# A nanobody against a TBC1 domain-containing protein

The starting design was a nanobody (VHH) of 123 residues that had no well-defined position on its target, a TBC1 domain-containing protein from Sauria. The target sequence may represent just one domain of that protein. All structures here were computed, and every statement about binding comes from a predicted assessment of the interface, not from a measurement.

Target sequence: MSDDDRKEVVNIQTWINKPDIKHHFPCSEVKESGHMFPSHLLVTTTHMYCLREIVSRKGFAYIQSRQALNAVVKITSKKKHPELITFKYGNSTASGIEILAIERYLIPNAGDATKAIKLQIMKVLDALES

Starting nanobody: EVQLVESGGGLVQPGRSLTLSCAASGFTSDNDVLGWYRQAPGKQRELVAAILDGITDYADSVKGRFTISRDNAKNSIYLQMNSLRPEDTALYYCAKLAKDSDNDIGGGMKMYWGQGTQVTVSS

Predicted complex (target, then binder):
């Protein structure tokens, strides 16, 4: 059995309309194989969610990923593919960055999406170190 | 090395205006988020205003009264504070969310802070 059989299934429209959703970006989730899955990237004050559409069940999605915004360590794209955004999640330590997860999304208007996400990340990074 | 230096704080009467300035040393990219935070005694630090490539965001408590702006040629941001209230009394910090230094293997987003400038609104 794949891990997809264990993922929570949600109604897409119900999730998009939740009051704590600050941004919604229709997108495609892109795997290393090159396979693309129609998806929705949702941003709350603290987290980012990927809802992967379920082809056989219109209007429904798996919660494919849930990542804390304060775990984002890198956001990149390449000049040849500016709509393909790579998010790397992990820990920043004194010795370097430990990457725990990598997710790629093809986002129409990716520039607007990355700006919105960076602004939201700034809101969660609120530590004054003693 | 990134340094952020705030100026423009002071003592003002309620209803008056102040402009805070923050000069950033080093290179500042259009992709960096710059902003103002404040911390009043006994309170948690809160984001007041942020700017990224002309897009701005504000705390609800300051909307309509405060305006953030950026001058890329001077590598600086400003906070215009109008209609000041005693509740705006705080230490105001300039902040930058940017890529970490390039001298090591890692490279991620990191928050940089200034030392702060005091704003006191009192009769």
């Amino acid at each position: 059995m794949s891990d997809d059989d264990r993922k929570e299934v949600v109604n897409i429209q119900t999730w998009i309309n939740k009051p704590d959703i600050k941004h919604h970006f229709p997108c495609s989730e892109v795997k290393e194989s090159g396979h693309m899955f129609p998806s929705h990237l949702l941003v709350t004050t603290t987290h980012m969610y990927c809802l992967r559409e379920i082809v056989s069940r219109k209007g429904f999605a798996y919660i494919q990923s849930r990542q804390a915004l304060n775990a984002v360590v890198k956001i990149t794209s390449k000049k040849k593919h500016p709509e393909l955004i790579t998010f790397k999640y992990g820990n920043s330590t004194a010795s370097g960055i430990e990457i725990l997860a990598i997710e790629r999304y093809l986002i129409p208007n990716a520039g607007d999406a990355t700006k919105a996400i960076k602004l939201q990340i700034m809101k969660v990074l609120d530590a004054l170190e003693s | 090395e990134v340094q952020l230096v705030e100026s423009g704080g002071g003592l003002v009467q309620p209803g008056r205006s102040l402009t805070l300035s923050c000069a950033a040393s080093g290179f500042t990219s259009d992709n960096d988020v710059l902003g103002w935070y404040r911390q009043a005694p006994g309170k948690q630090r809160e984001l007041v205003a942020a700017i990224l490539d002309g897009i701005t965001d504000y705390a609800d408590s300051v909307k309509g009264r405060f305006t953030i702006s950026r001058d890329n040629a001077k590598n600086s941001i400003y906070l215009q504070m109008n209609s000041l209230r005693p509740e705006d009394t705080a230490l105001y910090y300039c902040a930058k969310l940017a890529k970490d230094s390039d001298n090591d293997i890692g490279g991620g987003m990191k928050m940089y802070w200034g030392q702060g400038t005091q704003v006191t609104v009192s009769s």

Residues are numbered sequentially along each chain, without an antibody numbering scheme. Each variant was made from the working design, meaning the best one up to that point.

## Along the CDR3 loop

I105S, in the nanobody's CDR3, was predicted to leave affinity essentially unchanged. It exchanged a branched hydrophobic side chain for a small polar one, but neither version could be placed reliably on the target. The starting sequence remained the working design.

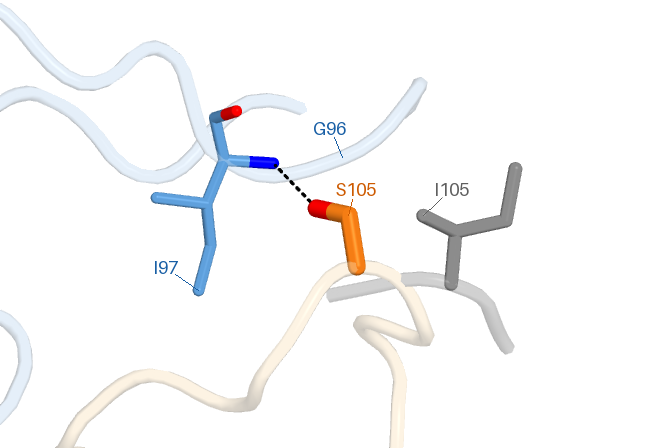
I105S near target G96 and I97, with the old side chain in gray, the new one in orange and target residues in blue. Each close-up shows one of several predicted models, with close polar atoms joined by dashes; some don't hold up in repeat predictions, and the text doesn't count them.

A95Y and G107M, made together in CDR3, were expected to reduce affinity. Both added bulk, and the second also removed a flexible glycine. With the docking still uncertain, neither could be singled out as the cause, and both were dropped.

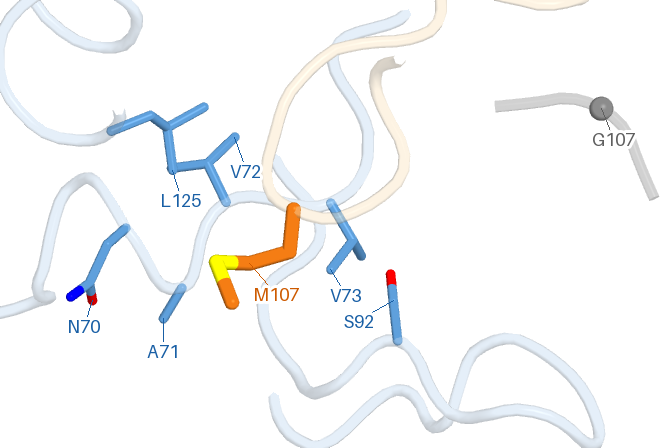
G107M with target N70, A71, V72, V73, S92 and L125, the old binder superimposed on the new pose.

The CDR3 variant N103E was predicted to bind more weakly. A neutral amide became a longer, negatively charged side chain, but there were no dependable contacts to explain the loss. Asparagine stayed.

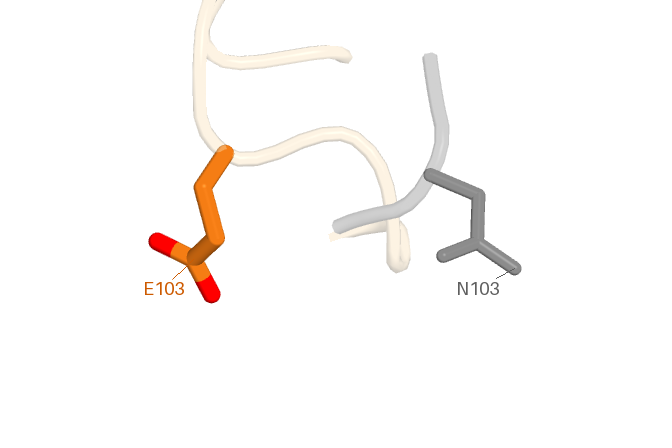
N103E with the old binder superimposed on the new pose and no target residue near enough to draw.

Combining I105S with M109I, also in CDR3, was expected to enhance affinity. The nanobody now took up a defined position, in which I109 made a main-chain hydrogen bond with the backbone of target V73 and lay against the strand formed by V73, K74 and I75. Binder S105 had no persistent partner.

Since I105S alone had been neutral, the gain pointed to M109I, although that substitution was never tested without the serine. Isoleucine is β-branched and favors an extended backbone, which may have helped the loop pair with the target strand. Both substitutions entered the working design.

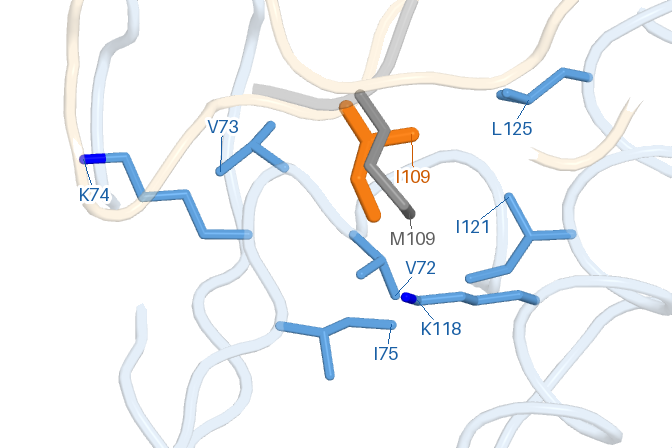
M109I with target V72, V73, K74, I75, K118, I121 and L125.

With G106N, the nanobody was predicted to bind more weakly. Its G106 had only grazed target K74, yet with asparagine there the complex lost its defined arrangement. The loop may have needed glycine's small size or backbone freedom, and G106 was retained.

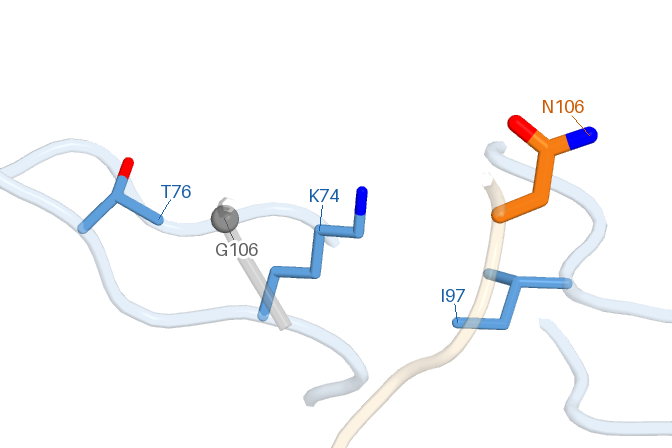
G106N with target K74, T76 and I97, the variant superimposed on the earlier design's pose.

N103E, tried now alongside S105 and I109, was expected to reduce affinity. Binder N103 had made no lasting contact with the target, and the glutamate variant could not be docked with any certainty. No particular lost interaction accounted for this, and the variant was set aside.

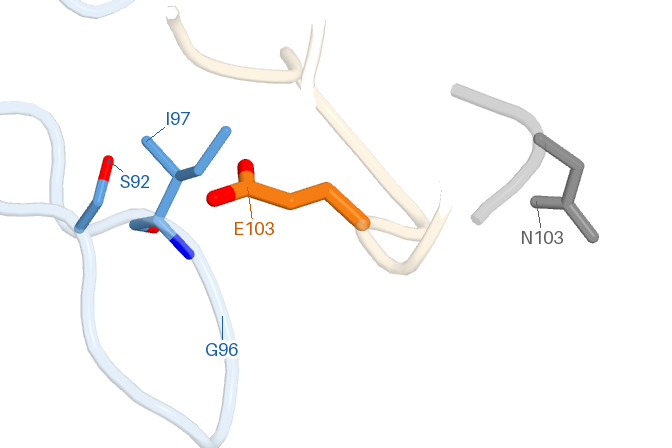
N103E with target S92, G96 and I97, the variant superimposed on the earlier design's pose.

## Around the target's helix and neighboring strand

N31D in CDR1 together with L97F in CDR3 was predicted to bind far more weakly. Binder N31 had been only at the fringe of target K118, whereas L97 had rested against I121 and M122 on the same helix. After the substitutions, no reliable binding position remained. A rigid aromatic ring may have been too large for the space leucine occupied, but the new charge at position 31 could also have contributed. Neither was kept.

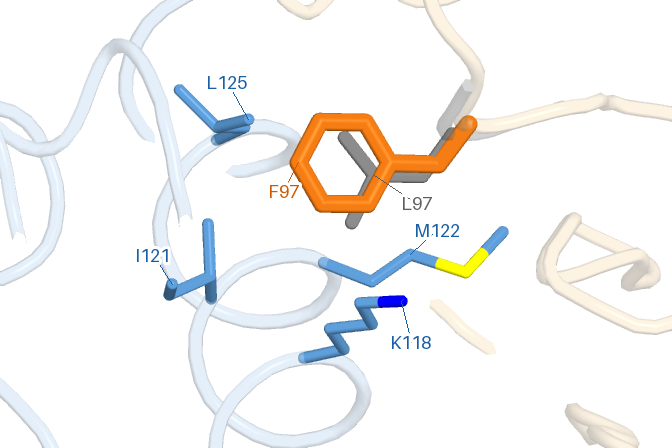
L97F with target K118, I121, M122 and L125.

The CDR3 substitution K99F was expected to enhance affinity. The lysine had found no regular partner, while the phenylalanine lay against target I75 on the strand and K118 and I121 on the helix. The ring probably filled a hydrophobic patch between the two, and removing a positive charge near K118 may also have helped. Binder I109 gave up its contact with target I75, but the balance was favorable and F99 was carried forward.

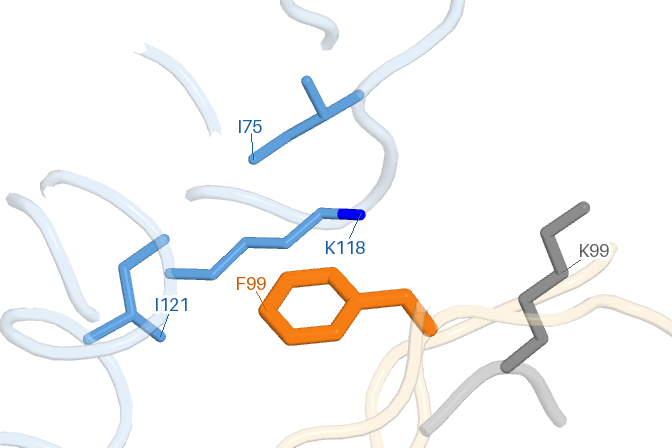
K99F with target I75, K118 and I121.

N103E, made in the design containing F99, was predicted to bind far more tightly. Where asparagine had lacked a stable contact, glutamate settled against target T76. The surrounding loop also engaged target K74, which gained hydrogen bonds from binder S105 and from the backbones of D102 and G107. A salt bridge between binder R45 and target D126 was lost.

The benefit seemed to come from the loop reseating around K74, perhaps helped by an acidic residue near a lysine-rich surface. This variant differed from the previous N103E variant only at position 99, so F99 probably positioned the loop in a way that made glutamate useful. E103 joined the working design.

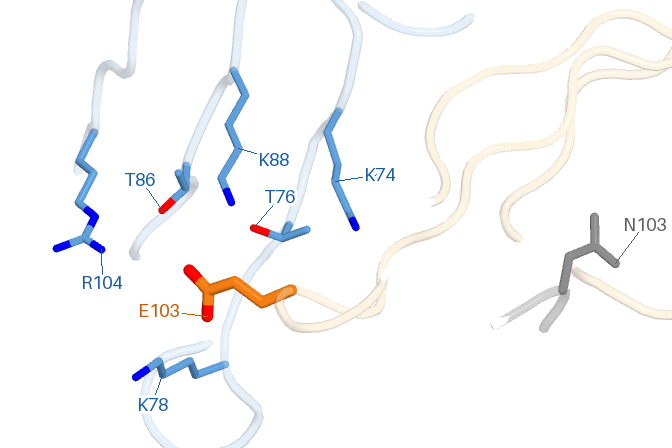
N103E with target K74, T76, K78, T86, K88 and R104, the old binder superimposed on the new pose.

F99I was expected to reduce affinity. In this comparison phenylalanine contacted target I75 and K118, and isoleucine reached those along with K74 and I121. Binder D100 also gained packing and a salt bridge with target K74 and a main-chain hydrogen bond with I75, while binder S105 lost a hydrogen bond to K74. These contacts did not readily explain the decline, though the flat ring may simply have fitted the patch better. F99 stayed.

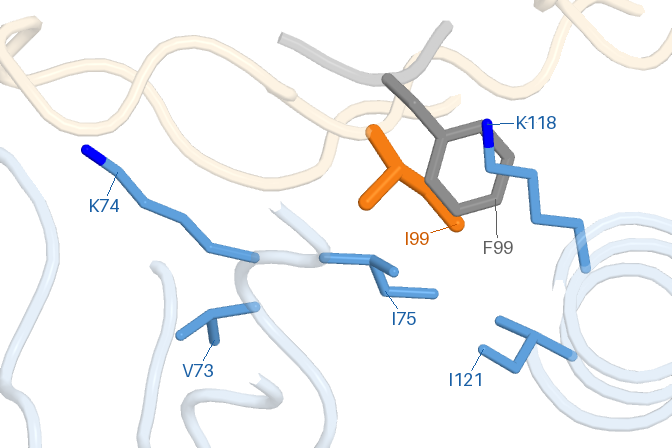
F99I with target V73, K74, I75, K118 and I121.

The charge reversal E103R gave a variant predicted to bind more weakly. Arginine did not keep glutamate's contact with target T76 or find a steady alternative. The backbone hydrogen bonds from binder D102 and S105 to target K74 disappeared, as did the packing of binder D57 against target K123. The salt bridge from binder R45 to target D126 returned without making up the difference. A positive side chain was probably unwelcome near target K74 and K78, and glutamate was retained.

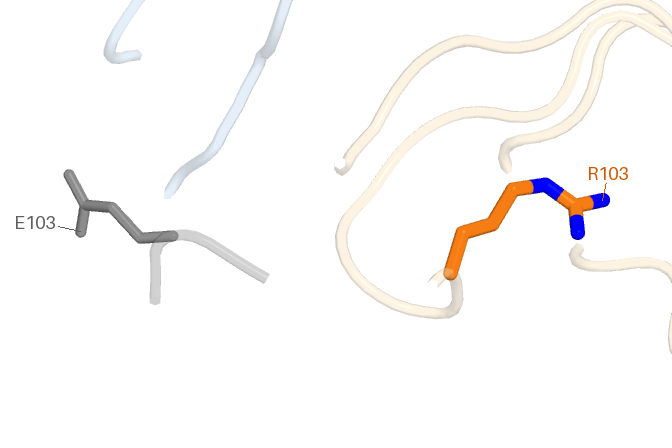
E103R with the old binder superimposed on the new pose and no target residue within drawing distance.

## The end of the target helix and the loop beyond

M111V, late in CDR3, was expected to enhance affinity. Methionine had lain against target M122 and E129, whereas the shorter valine met L125. Binder framework residue Y37 also shifted its packing from M122 to L125 and gained a hydrogen bond to the L125 backbone. The compact side chain may have let this part of the target sit closer to the framework. V111 was carried forward.

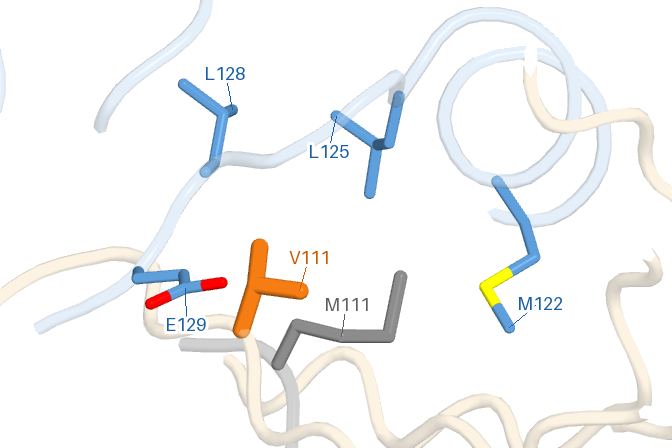
M111V with target M122, L125, L128 and E129.

G35I, in CDR1, was predicted to reduce affinity sharply. Glycine had scarcely reached target M122, and isoleucine made a real contact with it. However, binder Y37 lost its hydrogen bonds to the backbones of target M122 and L125, along with its packing against L125, and both Y37 and binder R45 engaged target D126. The added bulk seemed to have displaced the end of the helix from its seat against Y37. Glycine stayed.

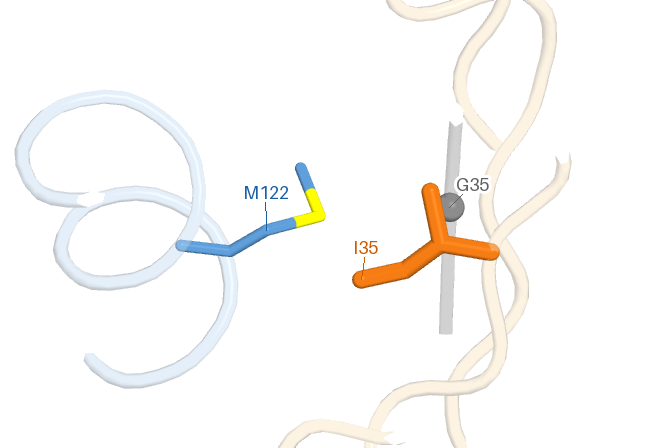
G35I with target M122.

The neighboring CDR1 variant L34Y was predicted to bind more weakly. Leucine and tyrosine alike only brushed target M122, but binder Y37 moved onto M122 and lost its hydrogen bond to the backbone of target L125. Position 34 usually points into a nanobody's core, so the larger ring may have disturbed the binding face indirectly. The substitution was not kept.

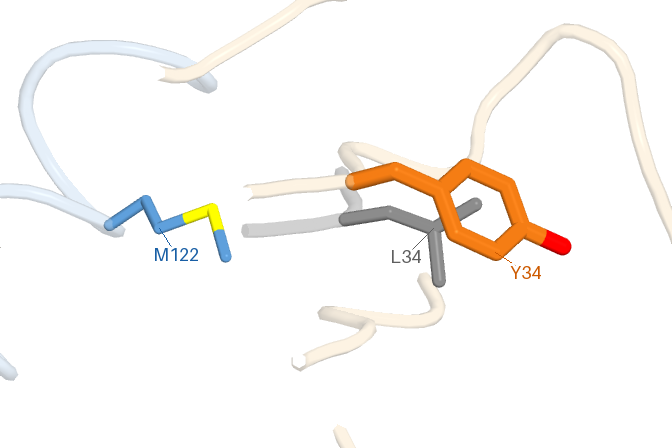
L34Y with target M122.

## CDR3 at the rim of the strand

S101D was expected to leave affinity about where it was. Serine had made only glancing contact with target I75 and T76, and aspartate added an equally marginal approach to K118. The new charge formed no salt bridge, consistent with a peripheral position, and the working design kept serine.

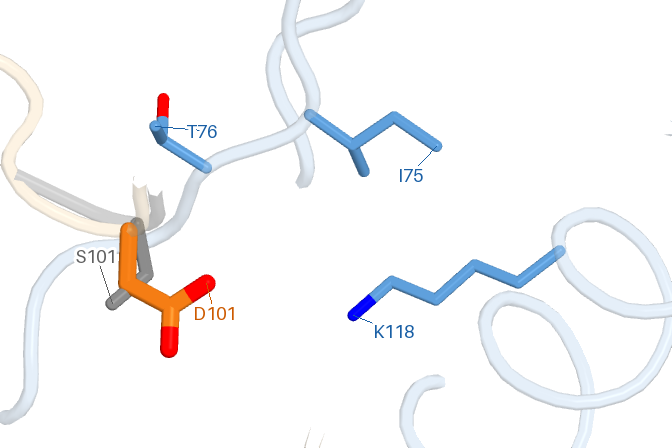
S101D with target I75, T76 and K118.

## The interface as a whole

The best design overall carried K99F, N103E, I105S, M109I and M111V, all in CDR3. It was predicted to bind far more tightly than the start, and its modelled interface was well defined.

Final nanobody: EVQLVESGGGLVQPGRSLTLSCAASGFTSDNDVLGWYRQAPGKQRELVAAILDGITDYADSVKGRFTISRDNAKNSIYLQMNSLRPEDTALYYCAKLAFDSDEDSGGGIKVYWGQGTQVTVSS

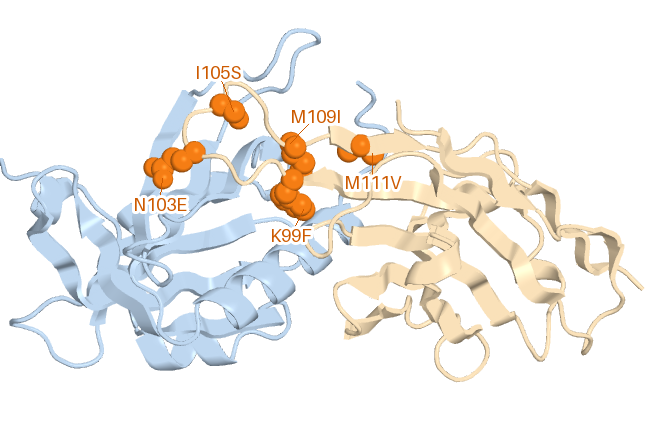
The whole final complex, with the target in pale blue, the binder in pale orange and the side chains that differ from the start as orange spheres.

The predictions favored a binder that covered the target helix with hydrophobic side chains. Binder V33, L47, L52, I55 and L97 lay along the surface running from target K115 to L125, while binder D53 and D57 formed salt bridges with target K115 and K123, respectively. Of these positions only 97 was varied, so the roles of the others rest on the model alone. Beyond the helix, a compact valine at binder position 111 met target L125, binder Y37 hydrogen-bonded to the backbones of target M122 and L125, and binder W113 rested on target A127.

Along the strand, the predictions favored isoleucine at binder position 109, paired with target V73, and an aromatic ring at 99, bridging target I75 and the helix. With that ring in place, they preferred glutamate at 103, against target T76 and K78, while binder D102, S105 and G107 hydrogen-bonded to target K74. They disfavored added bulk at binder positions 34 and 35, asparagine in place of G106, arginine at 103, and glutamate at 103 while 99 was still lysine. The pairs A95Y with G107M and N31D with L97F were also disfavored, though neither loss could be assigned to a single substitution.